# A nanobody against a phenylalanine-centred patch on a DNA-binding protein

A phenylalanine near the C-terminus of the target, a DNA-binding protein, was the landmark of this site. It sat at the end of a helix beside a leucine, and the starting nanobody (VHH, 116 residues) gathered both framework and loop side chains around its ring.

Target sequence: MAVTNDELREEFSELGVQILDEVGDLKDKLDQKHHVWKRAEKVAEHFDVSLGSVKSWKRQGLITGYKHDKIVIYDITAIERELFQVTK

Starting nanobody: QVQLQESGGGLVQAGGSLRLSCVASGRTLSDGINVWFRQAPGKERKFVAAINDEEPTIAESVKGRFTISRDNAKNTVHLQMNSLKPEDTAVYYCHSGNLDTKEHYWGKGTQVTVSS

All structures and effects on binding here were computed, so they are plausible estimates and not measurements. Residues are numbered sequentially along each chain, not by an antibody scheme.

At the start, binder V35, F37, F47 and H95 surrounded that phenylalanine, F84. CDR2 lay along the target helix bearing W57 and Q60, binder E60 and S61 held the target loop at D48, and CDR3 reached target L62 and the stretch from E82 to Q85. Each variant was made from the best design so far, called the parent.

## Around target F84 and Q60

Variant 1 combined N to E at position 52, T to I at 57, A to Y at 59 and H to T at 104, and it ranked worse. In the parent, binder N52, T57 and H104 had hydrogen-bonded to target Q60, W57 and the E82 backbone, respectively, while binder A59 rested against target D48. The variant could not be placed reliably, leaving its contacts and the cause of the loss unknown.

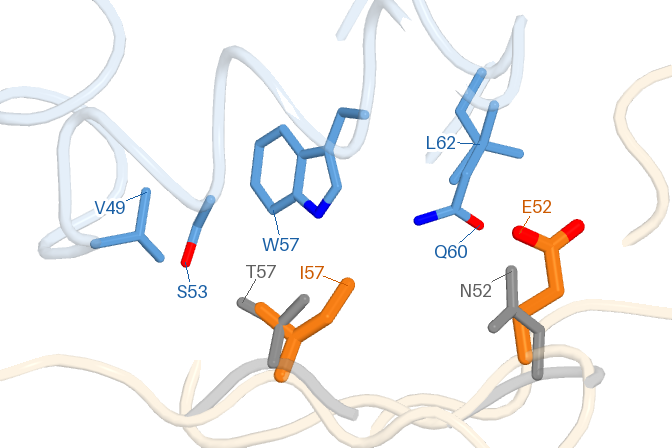
T to I at 57 and N to E at 52, overlaid on the parent's pose, with old side chains gray, new ones orange and target V49, S53, W57, Q60 and L62 blue. Here and below, any dashes link polar atoms that lie close in one sampled model; the text counts only contacts that most of the models share.

Variant 2, V to T at position 35 in CDR1, was predicted to strengthen binding greatly and became the parent. Both side chains lay against target F84, but binder H104 now reached that ring too, and binder F47 met target W57. Threonine keeps valine's shape while exchanging a methyl for a hydroxyl, which may have let the surfaces settle together differently. The contacts did not fully explain so large a gain.

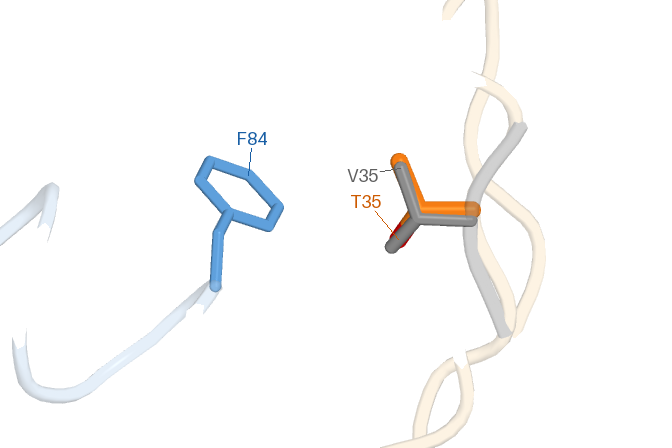
V to T at position 35, beside target F84.

Variant 3, N to Y at position 52 in CDR2, came out ahead in the prediction and was kept. The asparagine had offered only a hydrogen bond to target Q60. The tyrosine made a backbone hydrogen bond with Q60 and lay across both Q60 and L62, probably covering more nonpolar surface. Nearby, binder E55 gained a hydrogen bond to target Q60, while binder E54 lost its packing there and its salt bridge with target R59.

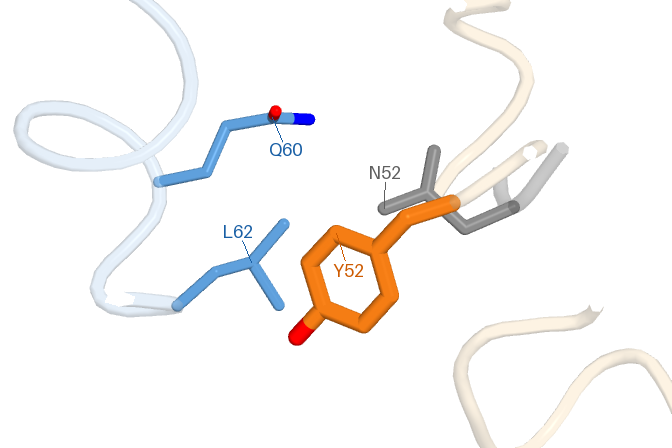
N to Y at position 52, with target Q60 and L62.

## The target's D48 loop

Variant 4, A to K at position 59, was predicted to be harmful and was dropped. The lysine kept alanine's contact with target D48 and added a salt bridge to it. That ion pair may not have repaid the cost of desolvating and ordering a long, charged side chain.

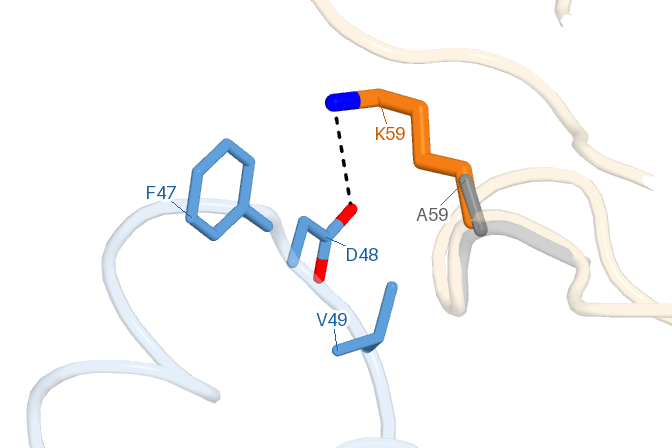
A to K at position 59, with target F47, D48 and V49.

## The W57 helix and the nonpolar patch beside it

Variant 5 carried T to W at position 35, D to L at 53, E to Q at 55 and H to M at 95. It ranked far worse, with no dependable model of the complex. Binder T35 and H95 had flanked target F84, binder D53 had grazed target Q60, and binder E55 had bonded to target S56, R59 and Q60. Tryptophan may have crowded F84, though its effect was not isolated.

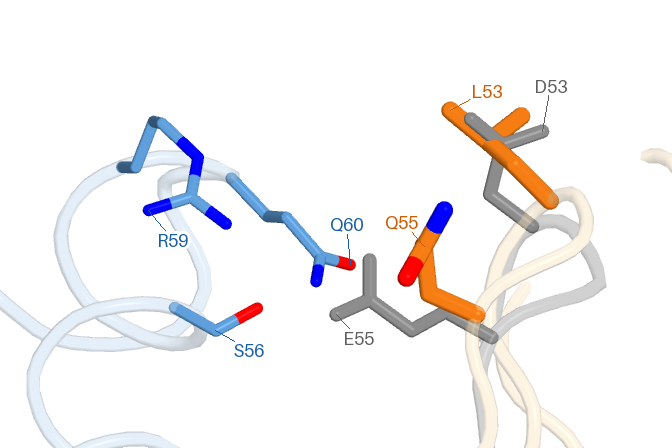
E to Q at 55 and D to L at 53, with target S56, R59 and Q60.

Variant 6 brought I to F at position 33, Y to N at 52, E to N at 55 and T to W at 57, and fell far behind in the prediction. Its placement was also uncertain. The substitutions altered the residue facing target L83, removed the ring over target Q60 and L62, neutralized the partner of target R59 and put a bulky group opposite target W57. Any of these could have contributed.

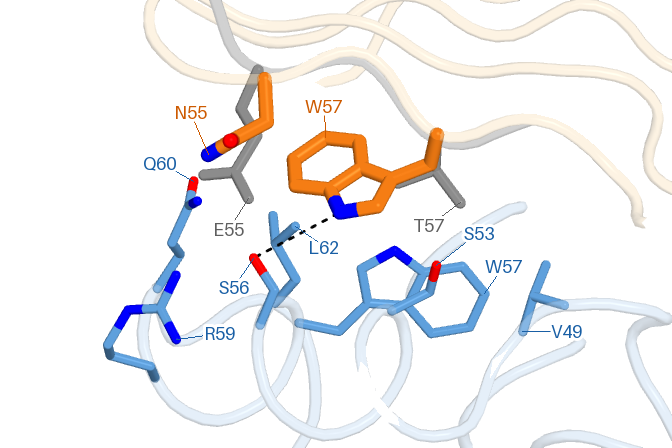
T to W at 57 and E to N at 55, with target residues including S56, W57, R59 and Q60.

Variant 7 paired I to F at position 33 with G to L at 97. It ranked better and became the parent. Binder I33 had touched target L83, whereas F33 spanned target L62, L83 and F84. Binder L97 also reached L83, where glycine had made no lasting contact. Fuller burial of this nonpolar patch apparently outweighed the loss of backbone hydrogen bonds from binder Y52 and H95. Binder W106 meanwhile gained a hydrogen bond to target Q85.

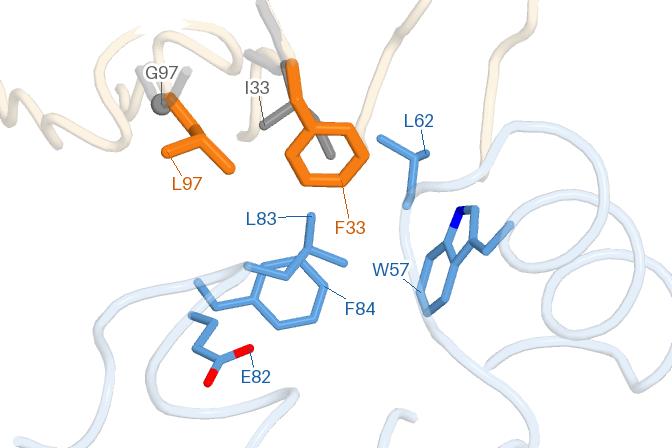
I to F at 33 and G to L at 97, with target W57, L62, E82, L83 and F84.

Variant 8, T to N at position 57 with H to F at 95, was predicted to weaken binding sharply. Binder N57 still hydrogen-bonded to target W57 but had left target V49 for S53. Binder F95 spread from target F84 onto L83 and Q85, while binder H104 lost its hold on target E82, L83 and F84. The larger ring may have displaced a useful neighbour, and neither substitution was kept.

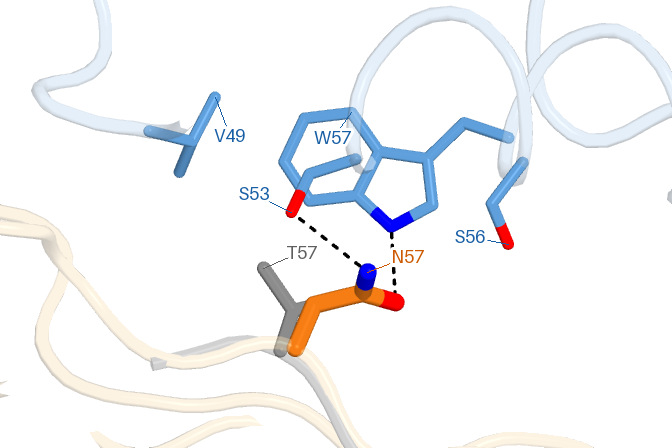
T to N at position 57, with target V49, S53, S56 and W57.

## CDR2 along the target helix

Variant 9 combined D to L at position 53, E to G at 55, L to M at 99 and D to R at 100. The set was predicted to be helpful and was carried forward. Glycine gave up the bonds that binder E55 had made with target S56, R59 and Q60, but binder E54 took over those partners, and L53 added a backbone hydrogen bond with Q60. Binder M99 stayed on target L62, and position 100 remained out of steady contact. Thinning a run of acidic residues may have freed the remaining glutamate to pair well.

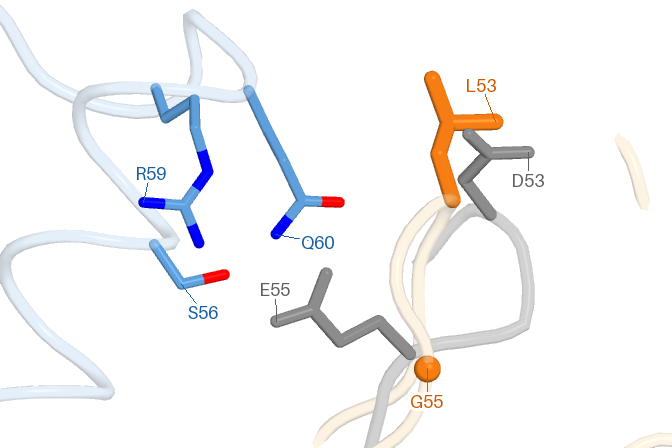
E to G at 55 and D to L at 53, with target S56, R59 and Q60.

Variant 10, T to M at position 35 with T to P at 57, ranked far worse. Methionine still touched target F84, but binder F33 no longer did, which suggested crowding. Proline, lacking threonine's hydroxyl, lost the hydrogen bond to target W57 and shifted from target V49 to S53. Either substitution could have accounted for the drop.

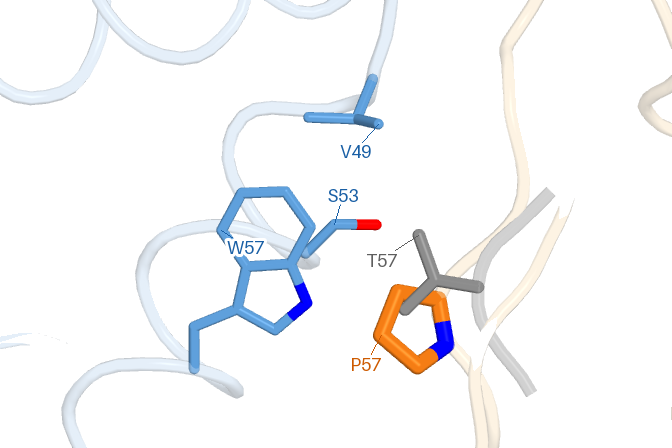
T to P at position 57, with target V49, S53 and W57.

Variant 11, Y to K at position 52, came out behind in the prediction. Lysine reached target L62 but did not cover Q60 as the ring had, and binder L53 and E54 lost their backbone hydrogen bonds with that glutamine. The tyrosine therefore seemed to help seat the neighbouring loop.

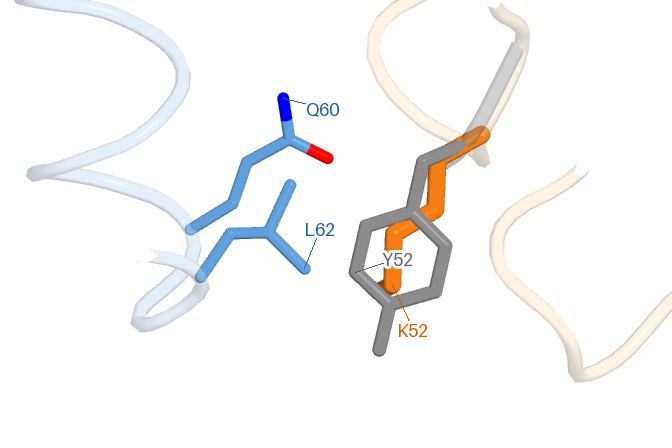
Y to K at position 52, with target Q60 and L62.

Variant 12, I to K at position 58, was predicted to weaken binding. Both residues merely skirted the target's D48 loop, but the adjacent binder T57 slid from target V49 to S53. The isoleucine may have mattered indirectly, by supporting the local shape of the nanobody.

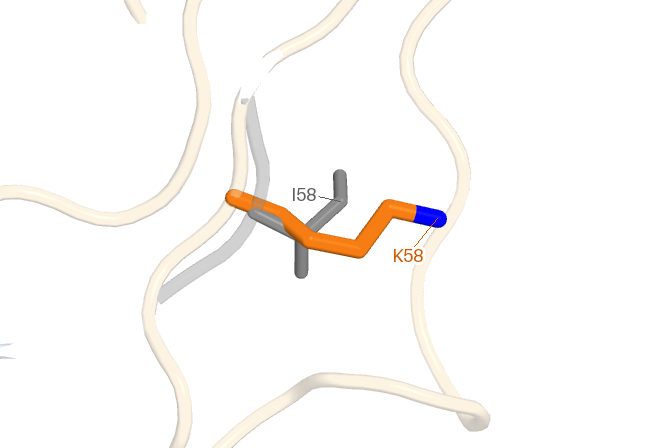
I to K at position 58, with no target residue near enough to be drawn.

## The loops over target L62 and L83

Variant 13 made L to D at position 53, G to E at 55, L to G at 97 and M to L at 99, and it ranked far worse. With these starting residues restored, binder E55 bonded to target S56 and Q60 again, but binder E54 lost its bonds to both and its salt bridge with target R59. Position 97 no longer covered target L83, while L99 kept the contact with target L62. The result fitted the earlier gains without separating their causes.

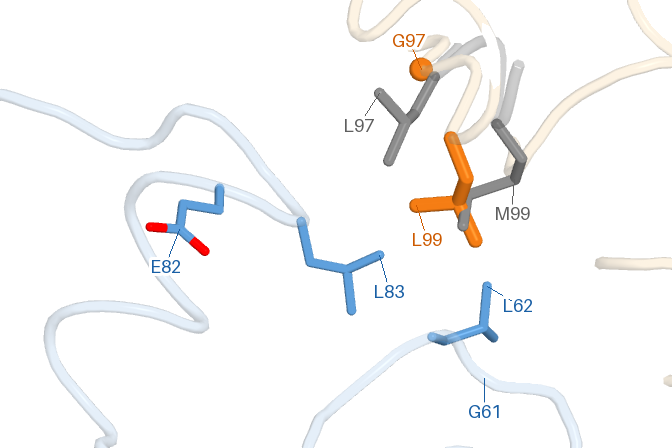
M to L at 99 and L to G at 97, with target G61, L62, E82 and L83.

Variant 14 carried E to S at position 54, L to Y at 97, M to I at 99 and H to L at 104, a set predicted to be very harmful. Binder Y97 and I99 still met target L83 and L62, respectively. The short serine, however, lost all of glutamate's contacts with target S56, R59 and Q60, and leucine could not replace histidine's hydrogen bond to the target E82 backbone. Those polar losses offered a plausible explanation.

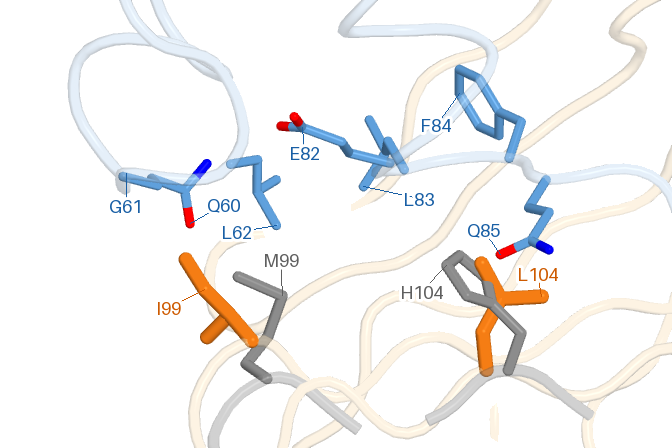
H to L at 104 and M to I at 99, with target residues including G61, L62, E82, F84 and Q85.

Variant 15, with T to S at position 28, F to L at 33, T to V at 35 and N to D at 98, ranked worse. Positions 28 and 98 had no persistent contact before or after. Binder L33 kept target L62 and L83 but fell short of F84, which V35 still touched. The shorter reach at 33 and the reversal of the earlier gain at 35 probably both contributed.

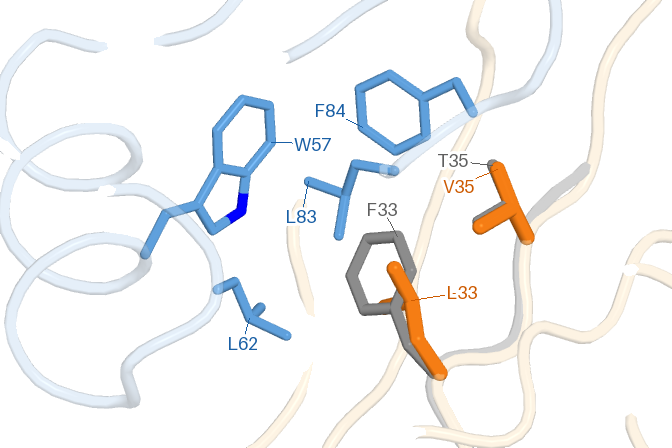
F to L at 33 and T to V at 35, with target W57, L62, L83 and F84.

Variant 16 combined Y to S at position 52, L to T at 53, L to Y at 97 and H to N at 104, and came out far behind in the prediction. Binder S52 hydrogen-bonded to target Q60 and binder N104 to the target E82 backbone, but both covered less than the rings they replaced. Binder positions 53 and 54 also lost their backbone bonds with Q60. Although binder Y97 extended from target L83 to L62, that apparently did not compensate.

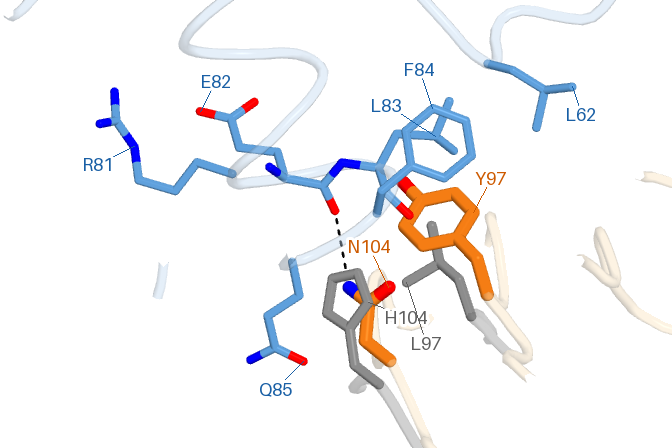
H to N at 104 and L to Y at 97, with target residues including L62, E82, L83, F84 and Q85.

Variant 17, L to G at position 53 with M to R at 99, ranked about level with the parent, which was retained. Glycine lost the backbone hydrogen bond with target Q60, while arginine stayed against target L62 and added a hydrogen bond to the target G61 backbone. The effects may have cancelled, or both may have been small.

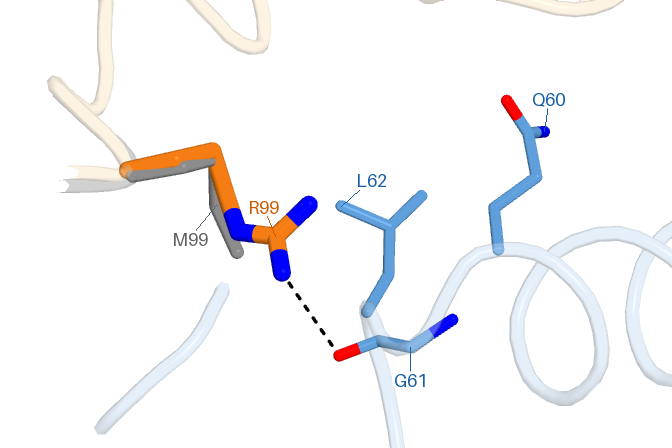
M to R at position 99, with target Q60, G61 and L62.

## The whole interface

The best design was variant 9, which ranked far better than the start and had a confidently predicted interface. It carried I to F at position 33, V to T at 35, N to Y at 52, D to L at 53, E to G at 55, G to L at 97, L to M at 99 and D to R at 100.

Final nanobody: QVQLQESGGGLVQAGGSLRLSCVASGRTLSDGFNTWFRQAPGKERKFVAAIYLEGPTIAESVKGRFTISRDNAKNTVHLQMNSLKPEDTAVYYCHSLNMRTKEHYWGKGTQVTVSS

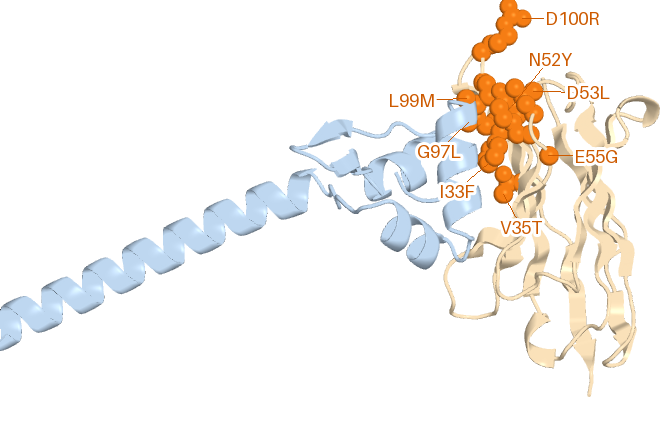
The final complex, with the target pale blue, the binder pale orange and the side chains that differ from the start as orange spheres.

The predictions favored close but uncrowded cover of target F84, L83 and L62. Binder F37, F47, H95 and a small threonine at 35 enclosed F84, while F33 and L97, introduced together, extended the nonpolar cover. Along the target helix, the favored binder residues were an aromatic ring at 52 over target Q60 and L62, a glutamate at 54 paired with target R59, and a threonine at 57 against target V49 and W57. At the edges, binder E60 and S61, never varied, held the D48 loop, and binder H104 combined packing with a hydrogen bond to the target E82 backbone. Of the gains, only T35 and Y52 were isolated by single substitutions, and positions 53 and 99 appeared to allow some variety.

The predictions disfavored lysine at binder positions 52, 58 and 59, even where it added a salt bridge. On the weaker evidence of combined substitutions, they also argued against bulky residues at 35, shortening F33, E54 or L97, and replacing T57, H95 or H104.